Scientist: An exposed tyrosine on one of the target's helices catches my eye, because both helices of the starting binder press against it. The target is an EthD domain-containing protein from Acinetobacter. These are the two chains, numbered from their first residues.
Target: MIKRMGLFQRRQDLTQTQFSAYWAKKHSPLVMRMPKFLHYTQNHCIDFLPNFTAGHPAFEIDGIAEMYWHDEQEMQQDFNSQQSIELLRQDETEFMSSISVCIVEEAAMQGIQSNVKIILSLSSANSLVTEQSLKQVLPNLRGIQRSDVQQMMDRPQLPALPYVPQQFFSLWYDQYAHVLADFESGAWQTFYTQSFQHIQRISVLMVHPLKVRVNY
Starting binder: DEIERDLAREIKESTRRAVKSLKPMAESSSGKTPEAAERILRKFIEFIEDFAEDYDDDDDWDWWEEE

Folding the sequences together gives this model.
Amino acid sequence: MIKRMGLFQRRQDLTQTQFSAYWAKKHSPLVMRMPKFLHYTQNHCIDFLPNFTAGHPAFEIDGIAEMYWHDEQEMQQDFNSQQSIELLRQDETEFMSSISVCIVEEAAMQGIQSNVKIILSLSSANSLVTEQSLKQVLPNLRGIQRSDVQQMMDRPQLPALPYVPQQFFSLWYDQYAHVLADFESGAWQTFYTQSFQHIQRISVLMVHPLKVRVNY
Amino acid sequence: DEIERDLAREIKESTRRAVKSLKPMAESSSGKTPEAAERILRKFIEFIEDFAEDYDDDDDWDWWEEE
């Protein structure tokens, strides 16, 4: 199975909400014209609590797409459909200012995918310290899954993002209140302190994962 | 079309879960994060309101006002 991630910056004249609405309502039908992909999830960014990672620079990401194919050949077949790809590329310019696309290697899920998703984007000298700290320190965490960036894909119609993460961690909680409880207890801050020496760039985003297609 | 209706349903369900989880916390004077909870709720409500304008589907659009 091949996993592809799209990383988007919104047009500067759009609010986050306007960007998310266009992405969900206007862009989704164009993506759905591709016949081969299995899964398509739009991770819409929501505000997070006061920035506790201010000791490091952030990634400027306004949306994260996740798509899966059986293999690279089927992925290439979807992107070789010239008419559908031209419409998709043209539509990206309607609501994005920048896009980066990468192929990732997805590690095995630890725990469960529950109702609330956080995406931690990371560039680190030692991501193992970060992963261990997340697992050990966040008492309400129900699931964690790492994706490691393997390859960047060219997108010449729009500029690339200035910084692209080396890893992503999908973190799953049962409830939004449990995320806030881990912040109030100091658990999130403890994770940050334990990982501090190895972090180069980090963002922690609460997202709304909109599942546009789930095929088997 | 059918895709847009399915998306609207999923967004309504997600917003309903967020309201159920966060509204008691946002309304509590004894918690430490009522302002953060209210901010997150406001973002969900803003998203669904912008979404609703294009679909003209009146199923459960105002259910968050009752909670």
């Amino acid at each position: 199975m091949i996993k592809r991630m799209g990383l988007f910056q919104r047009r500067q004249d759009l609010t986050q909400t306007q960007f998310s609405a266009y992405w969900a309502k206007k862009h989704s039908p164009l993506v759905m014209r591709m016949p081969k992909f299995l899964h398509y999830t739009q991770n819409h960014c929501i505000d997070f609590l006061p920035n506790f990672t201010a000791g490091h620079p952030a990634f400027e990401i306004d949306g994260i797409a996740e798509m899966y194919w059986h293999d690279e050949q089927e992925m290439q077949q979807d992107f070789n459909s010239q008419q559908s790809i031209e419409l998709l590329r043209q539509d990206e310019t309607e609501f994005m200012s920048s896009i980066s696309v990468c192929i990732v290697e997805e590690a095995a899920m630890q725990g469960i995918q529950s109702n609330v998703k956080i995406i931690l984007s990371l560039s680190s000298a030692n991501s193992l310290v970060t992963e261990q700290s997340l697992k050990q320190v966040l008492p309400n965490l129900r699931g964690i899954q790492r994706s490691d960036v393997q390859q960047m894909m060219d997108r010449p119609q729009l500029p690339a993002l200035p910084y692209v993460p080396q890893q992503f961690f999908s973190l799953w909680y049962d409830q939004y209140a449990h995320v806030l409880a881990d912040f109030e207890s100091g658990a999130w801050q403890t994770f940050y302190t334990q990982s501090f020496q190895h972090i180069q760039r980090i963002s922690v985003l609460m997202v709304h994962p909109l599942k546009v297609r789930v095929n088997y | 079309d059918e895709i847009e209706r399915d998306l609207a349903r999923e967004i309504k369900e997600s917003t309903r879960r967020a309201v159920k989880s966060l509204k008691p916390m946002a309304e509590s004077s004894s918690g430490k994060t009522p302002e953060a909870a209210e901010r997150i709720l406001r973002k969900f409500i803003e998203f669904i309101e912008d979404f609703a304008e294009d679909y003209d589907d009146d199923d459960d659009w105002d259910w968050w006002e009752e909670e």

Colleague: That tyrosine is Tyr176. The binder's Ala18 and Leu22, on its first helix, and Phe44, on its second, all pack against it. Nearby, the target offers greasy residues such as Leu180, Met206 and Leu210, plus a basic patch at Lys25 and Lys26. Every gain, loss and neutral result we discuss is a computed estimate, as are the structures; nothing here is measured.

Scientist: Start with Phe44, then, which packs on the target's Ile46 and Tyr176. What happens to predicted affinity when F44N is introduced into the binder?

Colleague: Predicted affinity falls, and the template stays as it is. The model finds no pose it trusts for Asn44. A likely reason is that asparagine is small and polar, a poor substitute for an aromatic ring against Ile46 and Tyr176.

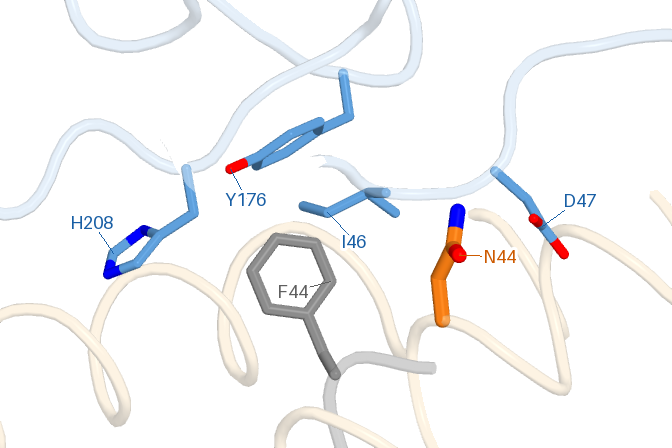
F44N laid onto the earlier design's pose, with the old side chain in gray, the new one in orange and the target's Ile46, Asp47, Tyr176 and His208 in blue. In every panel, a dashed line is a polar contact in that particular model; a bond that most other predictions lack is treated as absent in the text.

Scientist: Next is a triple candidate, A18P + M25L + S30G. On helix 1, Ala18 touches Tyr176 and Met25 packs on the target's Ala177 and Leu180. Ser30, in the loop between the helices, has no steady contact. Would this disrupt binding?

Colleague: Yes, binding is predicted to be disrupted, so the template is unchanged. No reliable pose emerges, which leaves no new contacts to read. The three mutations came together, so none can be blamed alone.

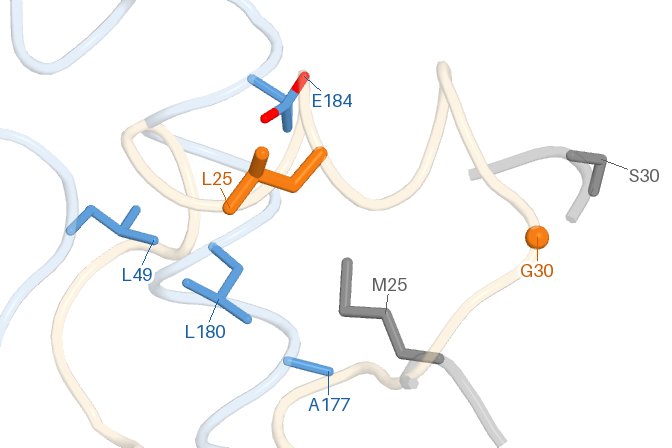
M25L and S30G laid onto the earlier design's pose, near the target's Leu49, Ala177, Leu180 and Glu184.

Scientist: Ile11, in the middle of helix 1, packs on the target's Leu210. For binding, is the I11F variant an upgrade or a downgrade?

Colleague: A predicted upgrade, and I11F joins the template. Phe11 reaches His208 as well as Leu210, probably because its ring is larger. The pose shifts too: Thr15 gains an H-bond to His208, Met25 now meets Tyr176 and Phe44 meets His208. In exchange, Ser21 loses its H-bonds to the backbone of Tyr176 and Ala177, and Lys32 leaves Glu184.

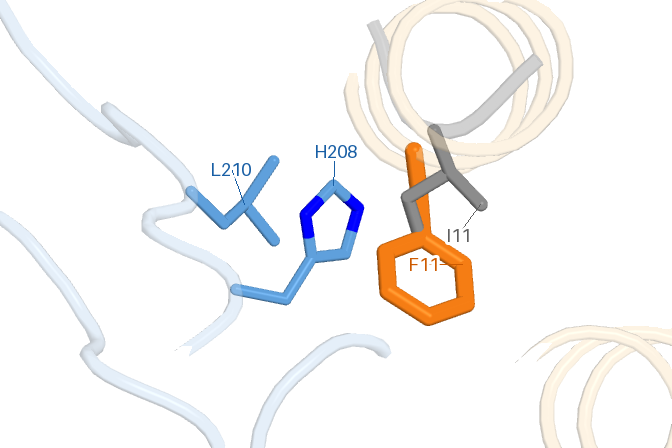
I11F beside the target's His208 and Leu210.

Scientist: Ala52 sits near the end of helix 2 without a steady target contact. What happens to predicted affinity with A52S?

Colleague: Predicted affinity holds steady, and the template is kept. Ser52 makes no steady contact either. One small residue replaces another away from the target, so a flat result is unsurprising.

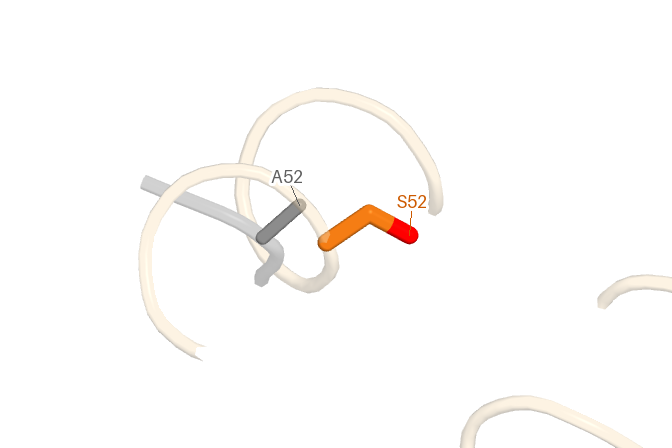
A52S, with no target residue close enough to be drawn.

Scientist: Now E4L + A18G + Y55K. Glu4, early in helix 1, lies loosely near Lys25 and Lys26. Ala18 packs on Tyr176, and Tyr55, in the tail after helix 2, packs on Lys25. Would the set disrupt binding?

Colleague: Yes, severely, by prediction; the template stands. The model cannot place the new residues with confidence. E4L removes a negative charge near two lysines and Y55K adds a positive one, which may both hurt, but the set doesn't separate them from A18G.

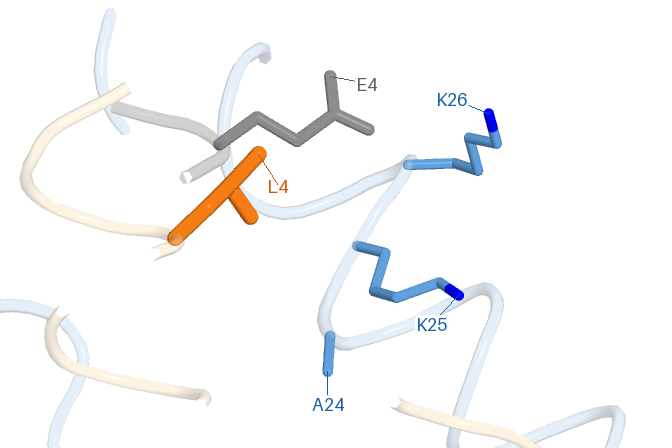
E4L near the target's Ala24, Lys25 and Lys26.

Scientist: Another triple: L7V + A18I + D54Y. Leu7, on helix 1, packs on the target's Val212, Ala18 on Tyr176, and Asp54, in the tail, forms a salt bridge with Lys25. Upgrade or downgrade?

Colleague: A predicted downgrade, so the template remains. Val7 moves its contact from Val212 to Ala24. Ile18 keeps Tyr176 and adds His208, while Tyr54 only grazes Lys25. Glu4 picks up a salt bridge with Lys25 and Ala36 touches Leu180, but Phe44 loses Tyr176. Losing Asp54's charge beside a lysine may contribute, though the three mutations can't be untangled.

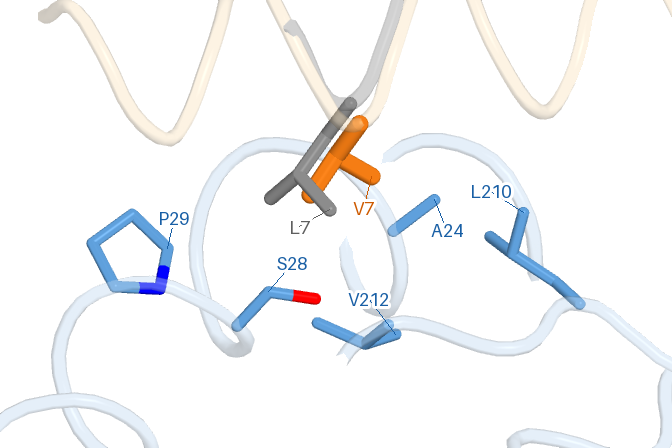
L7V near the target's Ala24, Ser28, Pro29, Leu210 and Val212.

Scientist: Phe51, near the end of helix 2, packs on the target's Ala21, Ala24 and Lys25, and its backbone H-bonds to Lys25. What happens to predicted affinity with F51Q?

Colleague: It falls, and the template is retained. Gln51 has no dependable modelled pose. Glutamine is polar and lacks the ring, so it probably suits the two alanines poorly.

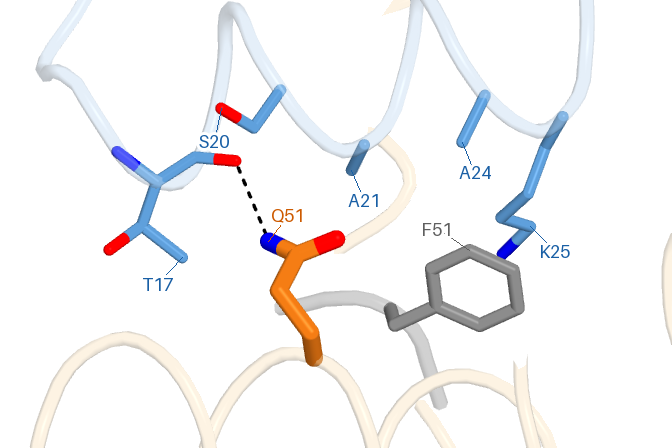
F51Q near the target's Thr17, Ser20, Ala21, Ala24 and Lys25.

Scientist: One turn earlier on helix 2, Phe47 packs on Thr17, Ser20, His44 and Ile46 of the target. Would F47N disrupt binding?

Colleague: Yes, it is predicted to, and the template doesn't change. Again the model commits to no pose. The smaller, polar asparagine likely can't replace the broad contact of a phenylalanine.

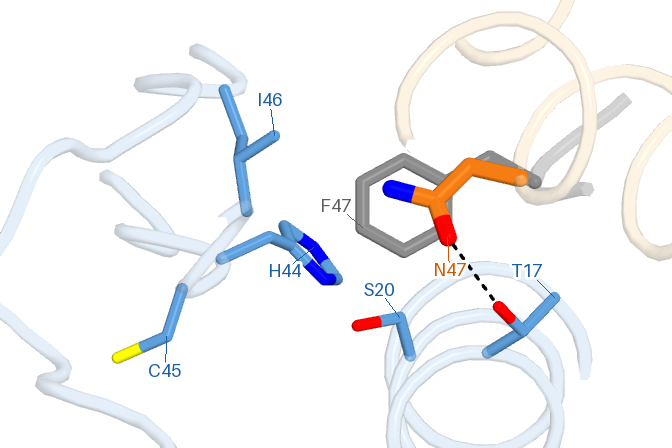
F47N near the target's Thr17, Ser20, His44, Cys45 and Ile46.

Scientist: Then L7I + A18P + A36L. Leu7 packs on Val212 and Ala18 on Tyr176, while Ala36, early in helix 2, only just reaches Leu180. Is the candidate an upgrade or a downgrade?

Colleague: A large predicted upgrade, and all three mutations enter the template beside I11F. Ile7 keeps Val212 and adds Ser28 and Pro29; Pro18 still packs on Tyr176; Leu36 packs properly on Leu180. Elsewhere, Ile3 reaches Pro29, Arg17 H-bonds to Asn115, and Thr15 trades its H-bond to His208 for packing. More greasy contact is a plausible reason, but the credit belongs to the set.

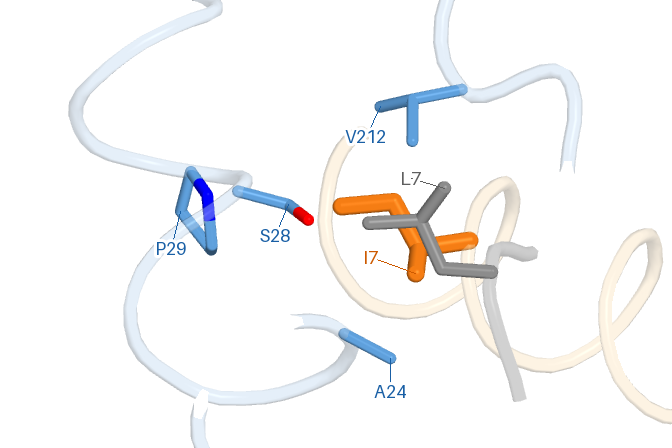
L7I near the target's Ala24, Ser28, Pro29 and Val212.

Scientist: Ile40, in the middle of helix 2, packs on the target's Met206. What happens to predicted affinity with I40A?

Colleague: It drops sharply, and the template holds. No trusted pose is found for Ala40. Alanine is much smaller, so it probably leaves Met206 poorly covered.

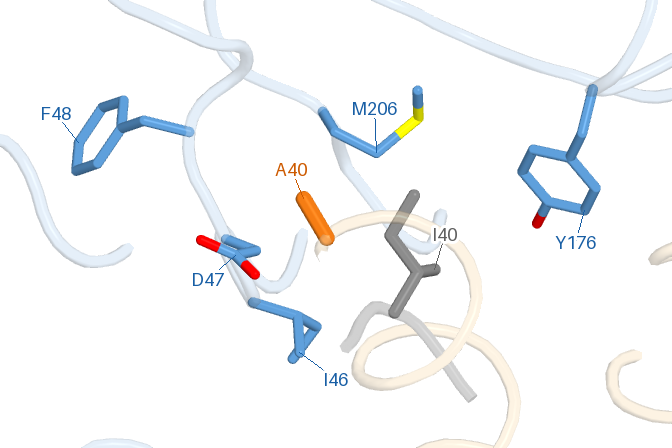
I40A near the target's Ile46, Asp47, Phe48, Tyr176 and Met206.

Scientist: Consider I3E + E10L + T33S. On helix 1, Ile3 packs on Pro29 and Met32 and Glu10 on Leu210; at the start of helix 2, Thr33 packs on Leu180. Would this disrupt binding?

Colleague: Yes, badly, according to the prediction, and the template survives. None of the three gets a credible pose. Putting a charge where Ile3 met Pro29 and Met32 is a reasonable suspect, but no more than that in a triple.

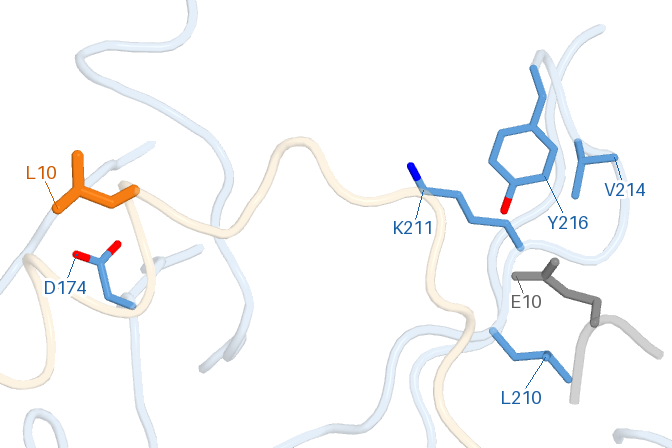
E10L laid onto the earlier design's pose, near the target's Asp174, Leu210, Lys211, Val214 and Tyr216.

Scientist: E10L appears again in E10L + S21D + F44Y. Glu10 packs on Leu210, Ser21 lightly touches Tyr176, and Phe44 packs on Ile46, Tyr176 and His208. Upgrade or downgrade?

Colleague: Neither; it is a predicted sideways move, so the template stays. Leu10 makes only light contact with Leu210 and Lys211, and Asp21 is as loosely placed as Ser21 was. Tyr44 still packs on Ile46 and His208 and H-bonds to Tyr176 and His208. Phe11 loses Leu210, so gains and losses may roughly cancel.

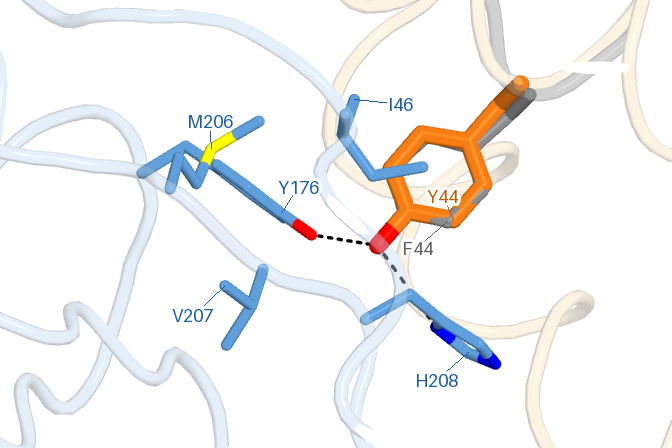
F44Y near the target's Ile46, Tyr176, Met206, Val207 and His208.

Scientist: What happens to predicted affinity with T15A + M25L + D50E? Thr15 packs on His208, and Met25 on Tyr176, Ala177 and Leu180. Asp50, on helix 2, packs on Thr17 and Gln18, and H-bonds to Thr17 and to the backbone of Gln18.

Colleague: It falls, leaving the template alone. Ala15 barely reaches His208, Leu25 keeps all three of its partners, and Glu50 still packs but loses both H-bonds. Glu4 gains a salt bridge with Lys26, while Ile3 loses Met32 and Ile7 loses Ser28 and Pro29. Glutamate has the same charge as aspartate but is longer, which may upset those H-bonds; the triple can't confirm that this drives the loss.

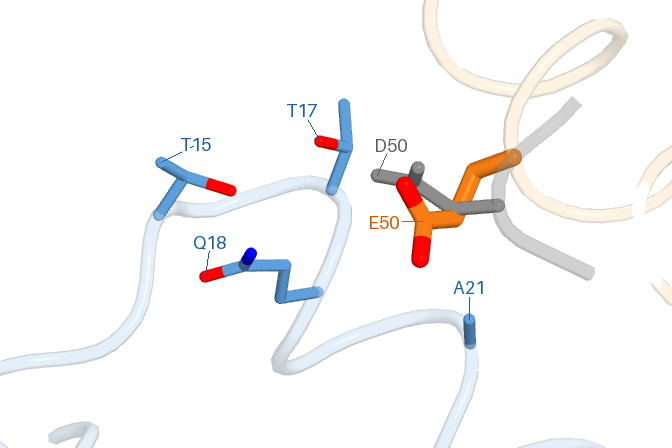
D50E near the target's Thr15, Thr17, Gln18 and Ala21.

Scientist: Back to Phe51, now packed on Ala24 and Lys25 with its backbone H-bond to Lys25. Would F51L disrupt binding?

Colleague: Yes, heavily, by prediction, and the template is untouched. Yet Leu51 keeps Lys25 and the backbone H-bond, swapping Ala24 for Ala21. Ile3 loses Met32 and Ile7 loses Ser28 and Pro29, while Glu4 gains a salt bridge with Lys26. Losing the aromatic ring may matter, but the contacts don't fully explain so large a drop.

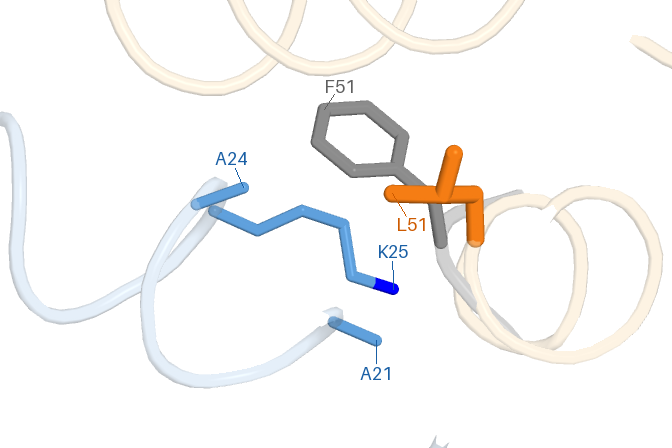
F51L near the target's Ala21, Ala24 and Lys25.

Scientist: Now S21E + F44Y + F47I. Ser21 brushes Tyr176, Phe44 packs on Ile46, Tyr176 and His208, and Phe47 on Thr17, Ser20, Ala21 and His44. Upgrade or downgrade?

Colleague: A predicted downgrade; the template carries on. Glu21 packs on Gln175 and Tyr176 and H-bonds to the backbone of Tyr176 and Ala177. Tyr44 packs on Ile46 and His208 and H-bonds to Tyr176 and His208. Ile47, however, keeps only Thr17 and Ser20. Its smaller, non-aromatic side chain may be the weak point, though the set doesn't prove it.

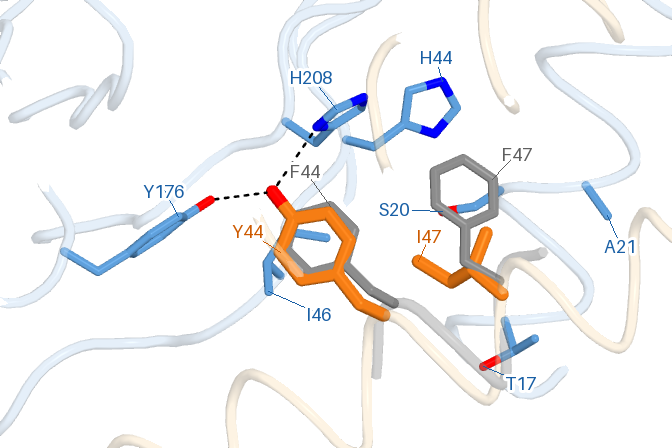
F47I and F44Y near the target's Thr17, Ser20, Ala21, His44, Ile46, Tyr176 and His208.

Scientist: What happens to predicted affinity with T15A + I40L + F51L? Thr15 packs on His208, Ile40 on Met206, and Phe51 on Ala24 and Lys25, with its backbone H-bond.

Colleague: It falls steeply, so the template is kept. Ala15 hardly meets His208, Leu40 keeps Met206 and adds Asp47, and Leu51 loses Ala24 and the backbone H-bond. Phe11 gains Ala24, His44 and His208, but Arg17 loses Asn115 and Glu46 loses Thr17. F51L alone was already predicted to be very costly, so it may account for much of this.

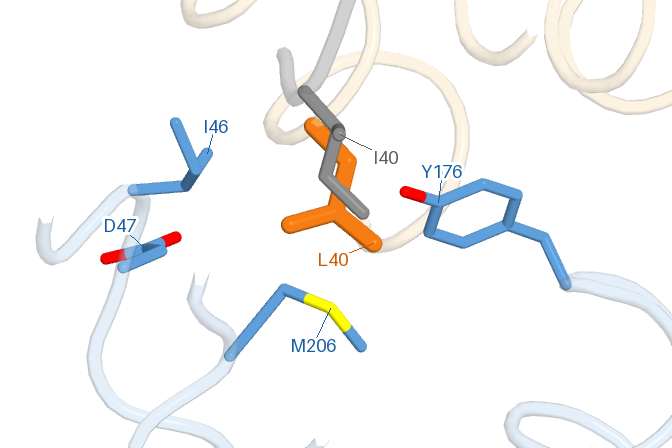
I40L near the target's Ile46, Asp47, Tyr176 and Met206.

Scientist: Would S21M + L36H + D50Q disrupt binding? Ser21 grazes Tyr176, Leu36 packs on Leu180, and Asp50 packs on Thr17 and Gln18 with its two H-bonds.

Colleague: No, predicted binding looks undisturbed, and the template is retained. Met21 packs on Asn115 and Tyr176, His36 on Pro50 and Leu180. Gln50 loses the H-bonds but adds Ala21 to its packing. Glu10 loses Leu210, Phe47 loses Thr17, and Asp54 loses its salt bridge with Lys26. Added packing may offset those losses.

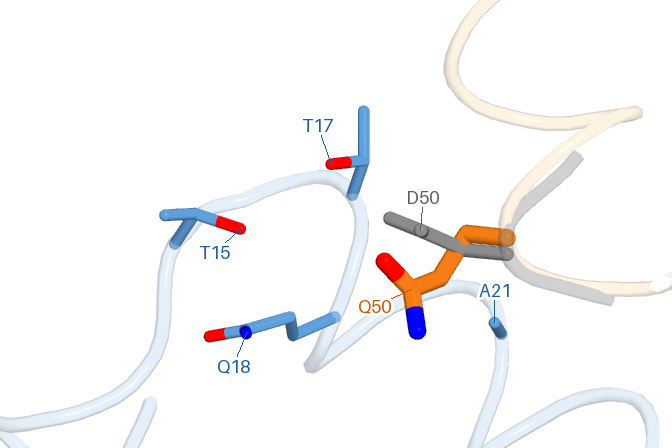
D50Q near the target's Thr15, Thr17, Gln18 and Ala21.

Scientist: And F44Y by itself, with Phe44 packed on Ile46, Tyr176 and His208: upgrade or downgrade?

Colleague: Neither, by prediction, and the template stands. Tyr44 keeps all three packing partners and adds H-bonds to Tyr176 and His208, while Arg17 loses Asn115. Tyrosine retains the aromatic ring, which probably explains why it is tolerated where asparagine wasn't.

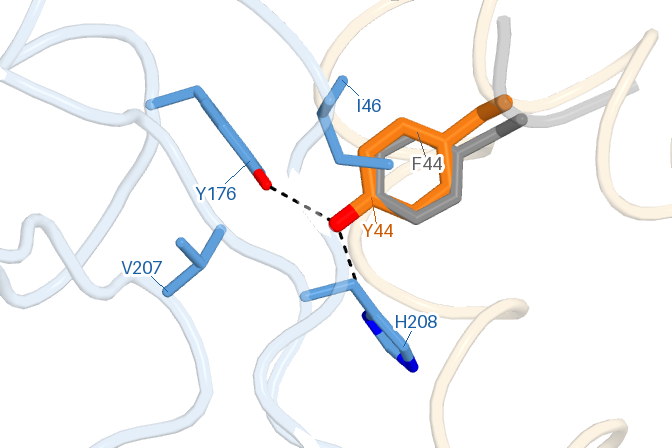
F44Y near the target's Ile46, Tyr176, Val207 and His208.

Scientist: Which design comes out on top overall?

Colleague: The template with L7I + I11F + A18P + A36L, predicted to bind far better than the starting design.
Final binder: DEIERDIAREFKESTRRPVKSLKPMAESSSGKTPELAERILRKFIEFIEDFAEDYDDDDDWDWWEEE

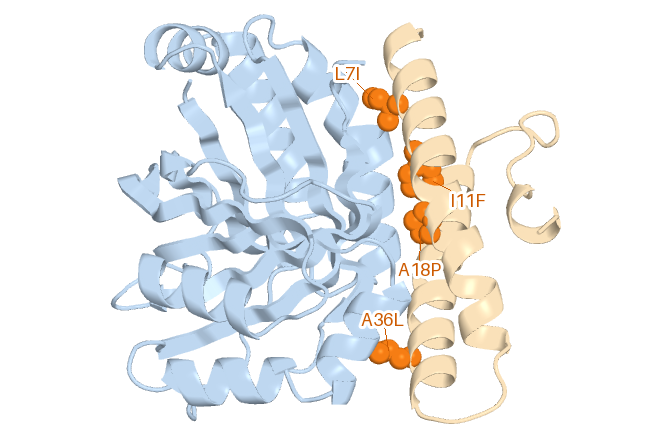
The whole final complex, with the target in pale blue, the binder in pale orange and the side chains that differ from the start as orange spheres.

Scientist: So what does this target want from a binder?

Colleague: The predictions favor two helices with greasy faces. On helix 1, Ile3 and Ile7 cover Pro29, and Phe11 covers Leu210. Phe11 is the clearest gain, since it was tested alone. Pro18 sits on Tyr176, but it appears in both a losing and a winning set, so its own value is unsettled.

On helix 2, position 44 needs an aromatic ring: phenylalanine and tyrosine look equivalent, and asparagine fails. Positions 47 and 51 also favor phenylalanine. Asparagine at 47 is predicted to hurt, as are both glutamine and leucine at 51. Position 40 needs more bulk than alanine to cover Met206; leucine there was tried only alongside the costly F51L. Leu36 suits Leu180, though histidine was tolerated in one set.

Near Lys25 and Lys26, acidic residues such as Glu4 and Asp54 make sense, and sets that removed them did worse, though never in isolation. Asp50 H-bonds well to Thr17 and Gln18, yet glutamine passed in one set. Position 21 looks permissive, with aspartate and methionine both tolerated in sets.

What to avoid, then, is small or polar side chains at 40, 44, 47 and 51, and, more tentatively, a charge at position 3 or added positive charge beside the lysines.